# Design review: a minibinder against ribose-5-phosphate isomerase B

This site on bacterial ribose-5-phosphate isomerase B posed a problem of mixed chemistry. A helix exposed nonpolar side chains next to histidine, glutamate and glutamine, while a neighboring strand and loop offered backbone groups. A binder had to cover the greasy surface without stranding polar groups away from water.

Target sequence: MHISLVIGADHRGYELKEFLKKQTQFSLITVSWIDVGAPTSERSDYPVFAVAAVHEMQQQQAHGGVLLCGTAVGMAITANRFAGIYAAVVWKPEIARLAKEDDNANMIALPADYLTQAQTFECVREWLSAQFKEGRYKKRIELIDAIK

Starting minibinder, 94 residues: MKSLKELQEEFKEFFQKKFDEKGLDLTAKIQPMPQENGKVKFAVVAYENDDLMAAIIYDTKKNDFFPYILSEKFKKELEEIFEDFREYLKEKNQ

Co-folded model of the target and the binder:
């Protein structure tokens, strides 16, 4: 199965972003990455990259997204300002899987200061391999979408 | 036909002029973005001192832009400037 993912990071997430871009096979899923920056490890402000990532999803160029900064929290906060985005902060593979299964997360935010390359890979793999449960979980998402 | 760098400077100058005309203490800067698969995008970002206040994402392939206001402080003025930029792009294509 082939999917397109957008990826963005500030300077603290830059090295893990470059590592993930080299990973194109996650179990049975082949990923094409769309890199929205940062383009270097120089100091940068993460909101612009979260916004650029959301833009790629709104333009239907990416089926989901991976965001990286020091704690991931600011990336998720920024991305969740946009309708149709369900960004989850994930710091271990079990949480990555549950974010998809329970909450239909279409973006994950990874805390670069707290994850190794191997842990980061496993989080992405688990998120991509998971299936949204639907049913009553879908009804909960609909309640979230109704918030004005 | 302008190079990417020349286009970036043109857009940076457009926004800086608009900020100055409205008396806004904002500085326009270019945030480069990686080029992938023939897609060329960049951001024009607006700073008040060190605080990021807004960004636009310009898509060279579509010749269109997508604005994002990250602070409420200058929201009305920025919305007006973004409309001015939309008209500017239309005139440039004629």
């Amino acid at each position: 199965m082939h999917i397109s993912l957008v990826i963005g990071a500030d300077h603290r997430g830059y090295e893990l972003k470059e590592f993930l871009k080299k990973q194109t096979q996650f179990s049975l899923i082949t990923v094409s990455w769309i890199d929205v920056g940062a383009p270097t490890s120089e100091r940068s402000d993460y909101p612009v990259f979260a916004v650029a990532a959301v833009h790629e999803m709104q333009q239907q160029q990416a089926h989901g997204g991976v965001l990286l900064c020091g704690t991931a929290v600011g990336m998720a906060i920024t991305a969740n300002r946009f309708a149709g985005i369900y960004a989850a902060v994930v710091w271990k593979p079990e949480i990555a899987r549950l974010a998809k299964e329970d909450d239909n997360a279409n973006m994950i935010a990874l805390p670069a200061d707290y994850l190794t390359q191997a842990q980061t890979f496993e989080c992405v793999r688990e998120w991509l391999s998971a299936q949204f449960k639907e049913g009553r979980y879908k009804k909960r998402i609909e309640l979230i979408d109704a918030i004005k | 036909m302008k190079s990417l760098k020349e286009l970036q400077e043109e857009f940076k100058e457009f926004f800086q002029k608009k900020f100055d005309e409205k008396g806004l203490d904002l500085t326009a800067k270019i945030q480069p973005m990686p080029q992938e698969n023939g897609k060329v995008k960049f951001a024009v970002v607006a700073y008040e001192n060190d605080d990021l206040m807004a960004a636009i994402i310009y898509d060279t392939k579509k010749n269109d832009f997508f604005p994002y206001i990250l602070s409420e402080k200058f929201k009305k003025e920025l919305e007006e400037i973004f409309e001015d930029f939309r008209e500017y792009l239309k005139e440039k294509n004629q």

Nothing was measured in a lab; every structure and every effect came from computational prediction. In each round a script mutated the best design so far, and mutations were carried forward only when the result ranked better.

## The binder's sheet and the target helix

Round 1 made D51G in the binder's third strand, where the aspartate had no steady contact with the target. The design ranked better, and the mutation was kept. Glycine made no steady contact either, so the contacts did not explain the gain.

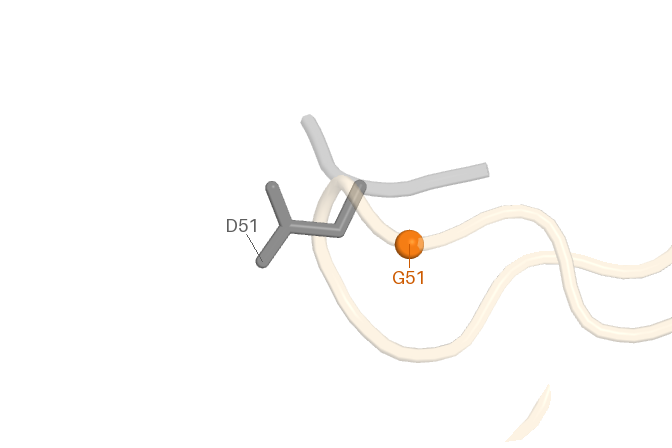
D51G, with the old side chain gray and the new orange; target residues, blue in close-ups, were too distant to draw. Dashes in these pictures mark polar contacts in a single prediction; the description keeps to bonds found in a majority of the models.

Round 2 tried Y68V in the fourth strand. The tyrosine had rested against target V51, H55 and F82 and hydrogen-bonded to H55 and Q58. The change was computed to be unfavorable. Valine retained only target V51, and despite small gains elsewhere, binder Q31, V45 and L52 lost target V48. Valine probably lacked the reach and polar group to serve both kinds of surface.

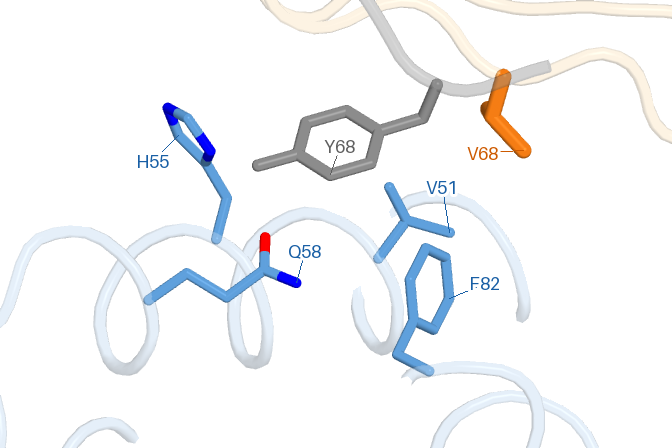
Y68V with target V51, H55, Q58 and F82.

In round 3, Y47W/Y68N replaced that same tyrosine and another, in the second strand, that had hydrogen-bonded to target D45. The pair ranked far worse. The binder could not be placed reliably; losing either tyrosine's interactions may have been responsible.

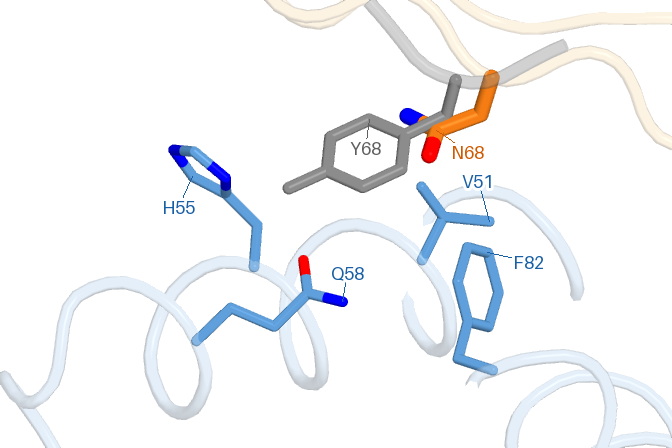
Y68N with target V51, H55, Q58 and F82.

## Around the start of the target helix

Round 4 introduced Q31L/P32W. Binder Q31, in the first strand, had lain against target V48 and F49, while the adjoining loop proline grazed target P39. This was computed to be strongly unfavorable. No dependable binding mode emerged, perhaps because the added bulk or the missing proline rearranged this segment.

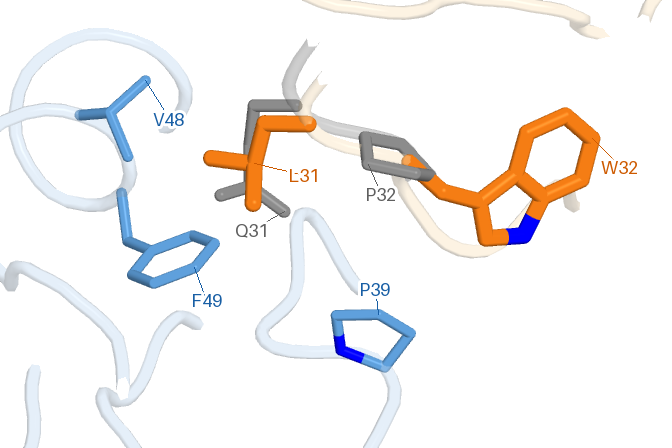
Q31L/P32W with target P39, V48 and F49.

Round 5 combined two loop mutations, K2L/L70F. The lysine had no lasting target contact, and the leucine had touched target V51. The result ranked better and became the best design so far. Phenylalanine reached target P47 as well as V51, and binder Y47 settled against target D45, though some packing on target V48 and A52 disappeared. Broader coverage by the ring may have helped, but neither mutation was tested alone.

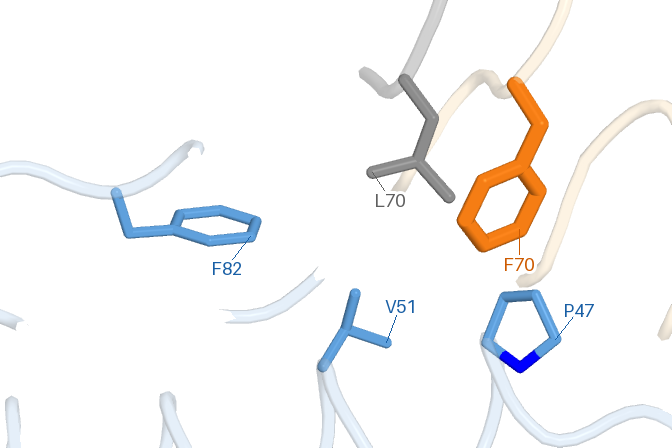
L70F with target P47, V51 and F82.

Round 6 placed A55W in the third strand, where alanine had made no consistent contact. It ranked far worse. The complex was too uncertain to yield contacts; the large indole plausibly did not fit between the binder's sheet and the target helix.

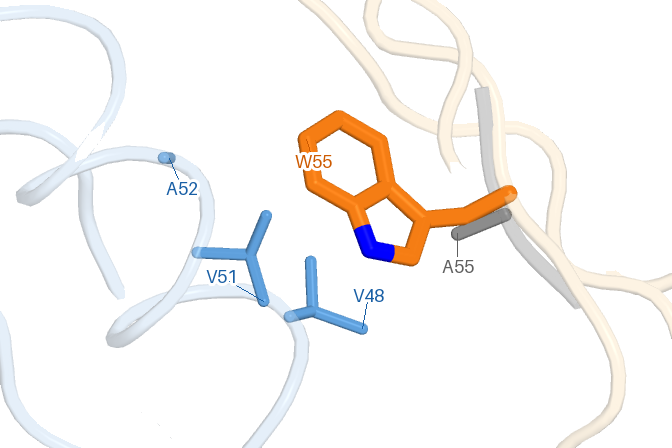
A55W with target V48, V51 and A52.

## The target's strand and loop, and the adjoining sheet contacts

Round 7 made E36N/F70L. The loop glutamate had touched target I34 and hydrogen-bonded to the D35 backbone, and the phenylalanine had covered target P47 and V51. The combination was computed to be favorable and was carried forward. Asparagine kept the glutamate's contacts and added packing on target D35, while the restored leucine met target V51 and F82. Packing on target V48 and A52 also recovered. Removing a negative charge beside target D35 was a plausible benefit, though it was not isolated.

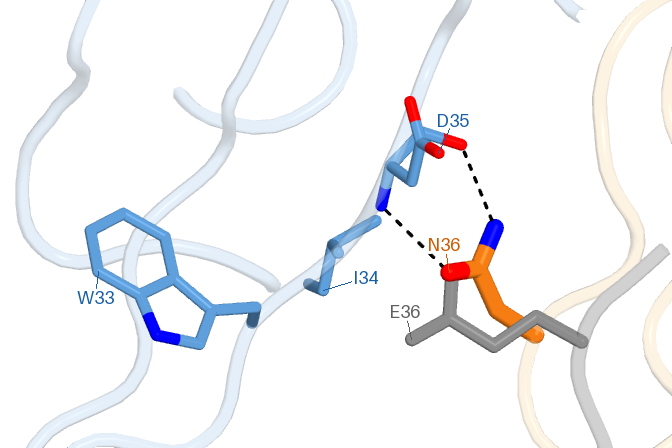
E36N with target W33, I34 and D35.

Round 8 tested A46G, at a second-strand position with no stable target contact. The design ranked far worse. Glycine also had none, and the only contact lost was between binder M33 and target A52. That hardly explained so large an effect; glycine may have destabilized the strand.

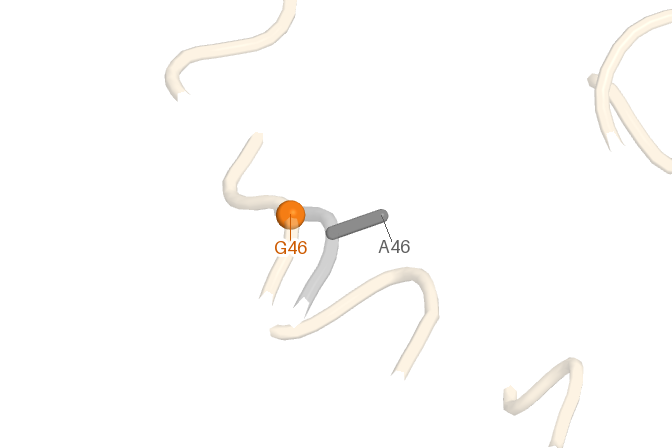
A46G, with no target residue near enough to draw.

Round 9 brought P34S/Y68K. The binder's loop proline had nestled against target D35, V36, G37 and P39, and the tyrosine had spanned target V51, H55, Q58 and F82. The computed effect was strongly unfavorable. Serine engaged only target D35, including a backbone hydrogen bond, while lysine kept target V51 and F82 but lost H55 and Q58. Either shrunken footprint could have contributed.

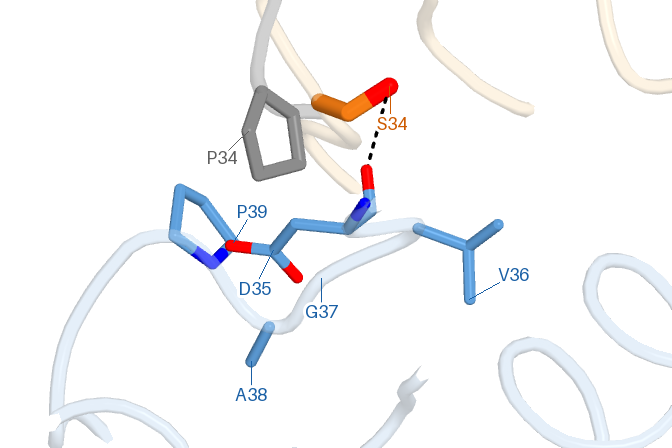
P34S with target D35, V36, G37, A38 and P39.

In round 10, P34A/I57V/F66E changed that proline and two sheet residues: the isoleucine had contacted target A52 and H55, and the phenylalanine target H55 and Q59. This variant ranked far worse. It had no trustworthy placement, possibly because nonpolar surface was removed at several points at once.

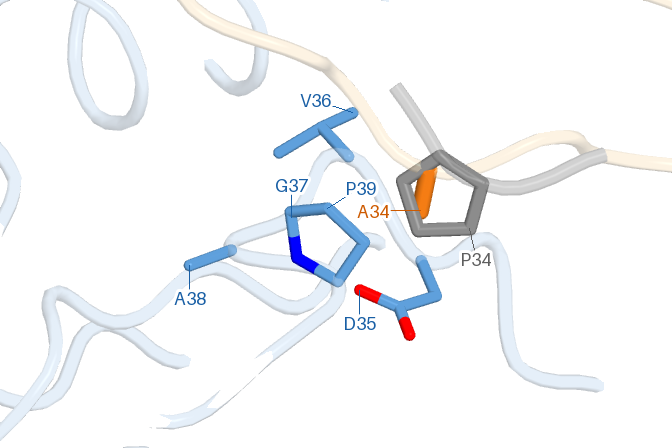
P34A with target D35 through P39.

Round 11 tried P34Y/K39L, replacing the proline on the target loop and a second-strand lysine that had only brushed target Q61. The pair was computed to be highly unfavorable. The binder's position was unresolved. Tyrosine may have been too bulky, although the lysine's loss could also have mattered.

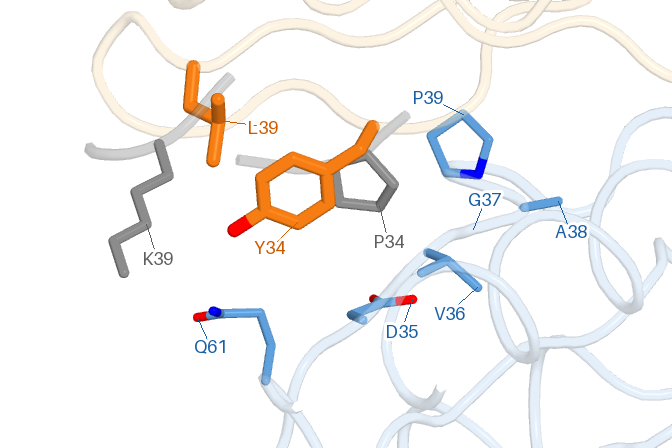
P34Y/K39L with target D35 through P39, and Q61.

Round 12 applied P34S alone, where proline had covered target D35, V36, G37 and P39. It ranked far worse. Serine merely skimmed target D35 and V36, and nearby binder residues lost contacts with target I34, V48 and A52 while gaining one with F49. Proline probably supplied both a compact nonpolar surface and the rigidity that positioned its neighbors.

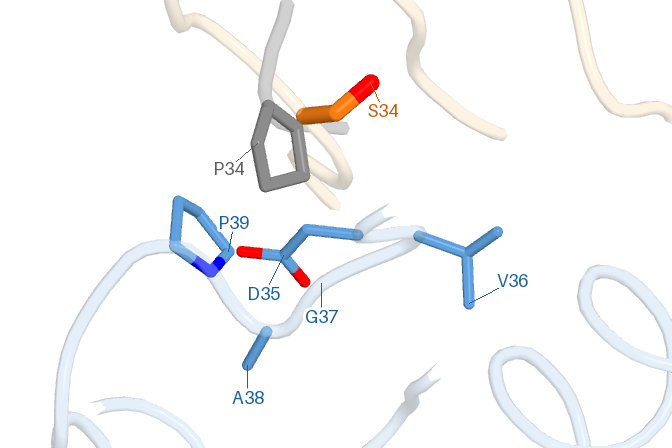
P34S with target D35 through P39.

## The helix face around target H55

Round 13 repeated Y68V on the updated design, where tyrosine still touched target V51, H55 and F82 and hydrogen-bonded to H55 and Q58. This time the mutation was computed to be strongly unfavorable. Valine again reached only target V51, and packing on target V48 and A52 thinned. Binder F66 picked up target V51 and binder K39 bonded to target Q61, but these apparently could not replace the tyrosine's ring and hydroxyl.

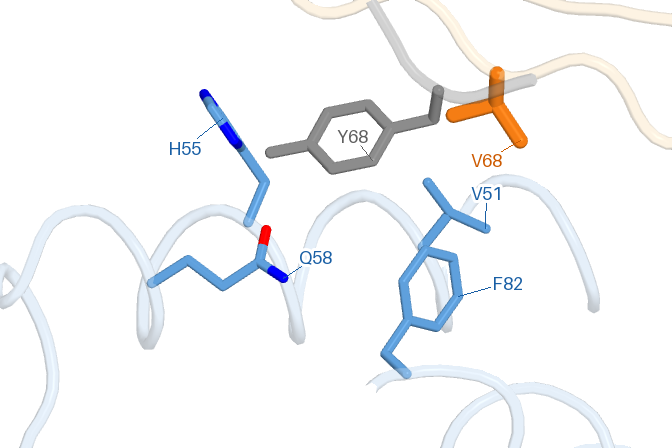
Y68V with target V51, H55, Q58 and F82.

Round 14 made I57M/F66L. Both original residues had leaned on target H55, with isoleucine also meeting target A52 and phenylalanine target Q59. The design ranked far worse, with no reliable arrangement of the complex. Since both replacements were nonpolar, shape seemed to matter at one or both positions.

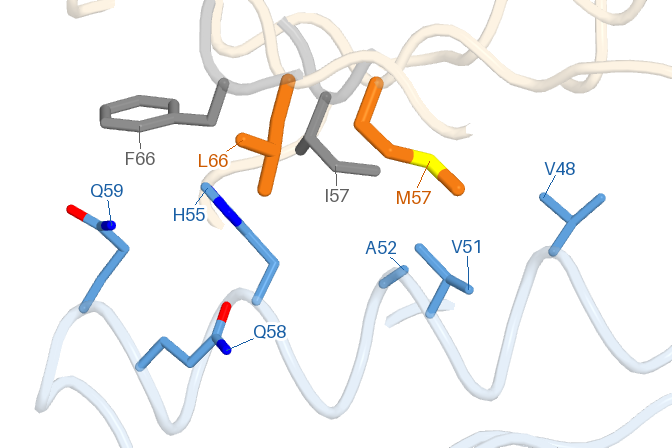
I57M/F66L with target V48, V51, A52, H55, Q58 and Q59.

Round 15 combined A55V/T60V/L70F. Neither the strand alanine nor the loop threonine had steadily touched the target, while the leucine had met target V51 and F82. The trio ranked better and was kept. Binder V55 and F70 both contacted target V51, and binder V60 had no steady partner. Binder K39 and K41 gained hydrogen bonds to target Q61 and H55, respectively, while binder M33 lost target A52. Valine at position 55 may have filled a gap too small for tryptophan, but its contribution was not separated from the others.

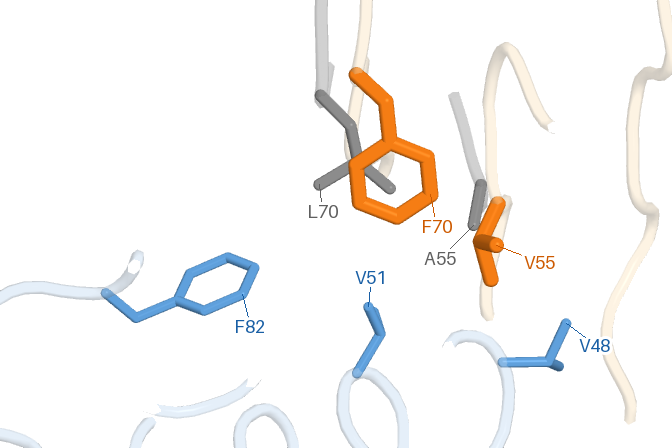
A55V/L70F with target V48, V51 and F82.

Round 16 introduced Q31G/I57N, where glutamine had covered target V48 and F49, and isoleucine target A52 and H55. The change was computed to be highly unfavorable. No credible binding mode remained; deleting one side chain and making the other polar could each have disrupted packing along the helix.

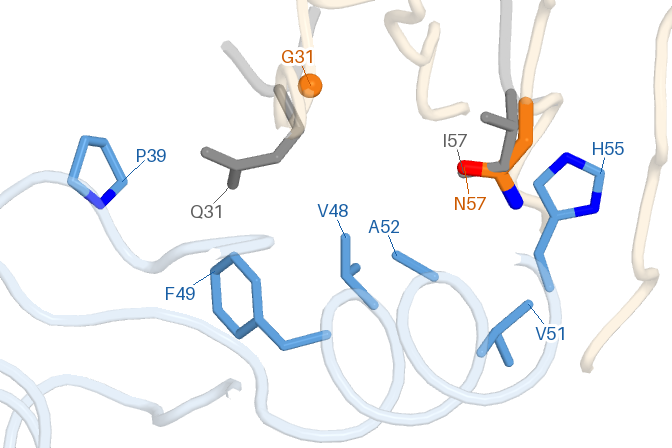
Q31G/I57N with target P39, V48, F49, V51, A52 and H55.

Round 17 tested I57S alone, at the third-strand position facing target A52 and H55. It ranked far worse. Serine held no steady contact, and despite new packing on target D45 and P47, other binder residues lost contacts with target V36, V48 and H55. A small polar group probably could not fill the space that isoleucine had occupied.

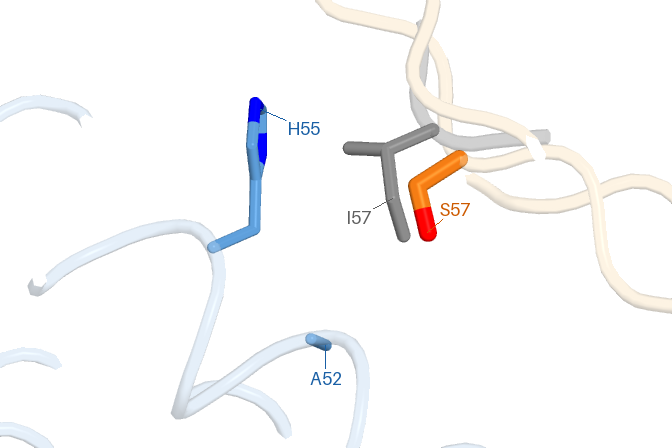
I57S with target A52 and H55.

## The whole interface

The best design overall came from round 15 and carried K2L/E36N/D51G/A55V/T60V/L70F. It ranked far better than the start, and its interface was predicted with confidence.

Final sequence: MLSLKELQEEFKEFFQKKFDEKGLDLTAKIQPMPQNNGKVKFAVVAYENDGLMAVIIYDVKKNDFFPYIFSEKFKKELEEIFEDFREYLKEKNQ

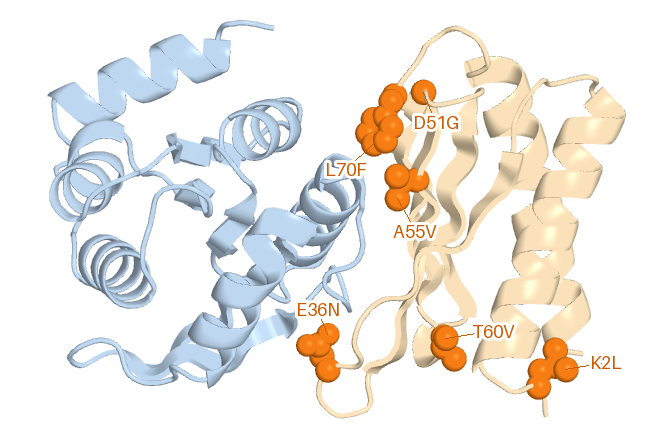
The final complex, with the target pale blue, the binder pale orange and side chains that differ from the start as orange spheres.

The predictions most clearly favored three binder residues, each tested by a single mutation. These were a compact, rigid P34 against target D35 through P39; a branched, nonpolar I57 on target A52 and H55; and an aromatic Y68 covering target V51 and F82 while hydrogen-bonding to target H55 and Q58. Binder Q31, Y47 and F66 also appeared worth retaining, on target V48 and F49, D45, and H55 and Q59 respectively, though they were changed only in combinations.

More tentatively, the predictions favored a neutral amide at binder position 36 beside target D35, and a small nonpolar residue at binder position 55. Either leucine or phenylalanine suited binder position 70 near target V51. Binder K39 and K41 served the polar rim, with hydrogen bonds to target Q61 and H55 and a salt bridge to target E56. On the binder, the predictions argued against tryptophan at 55, glycine at 46, serine at 34 or 57, and trading the tyrosine at 68 for a short side chain.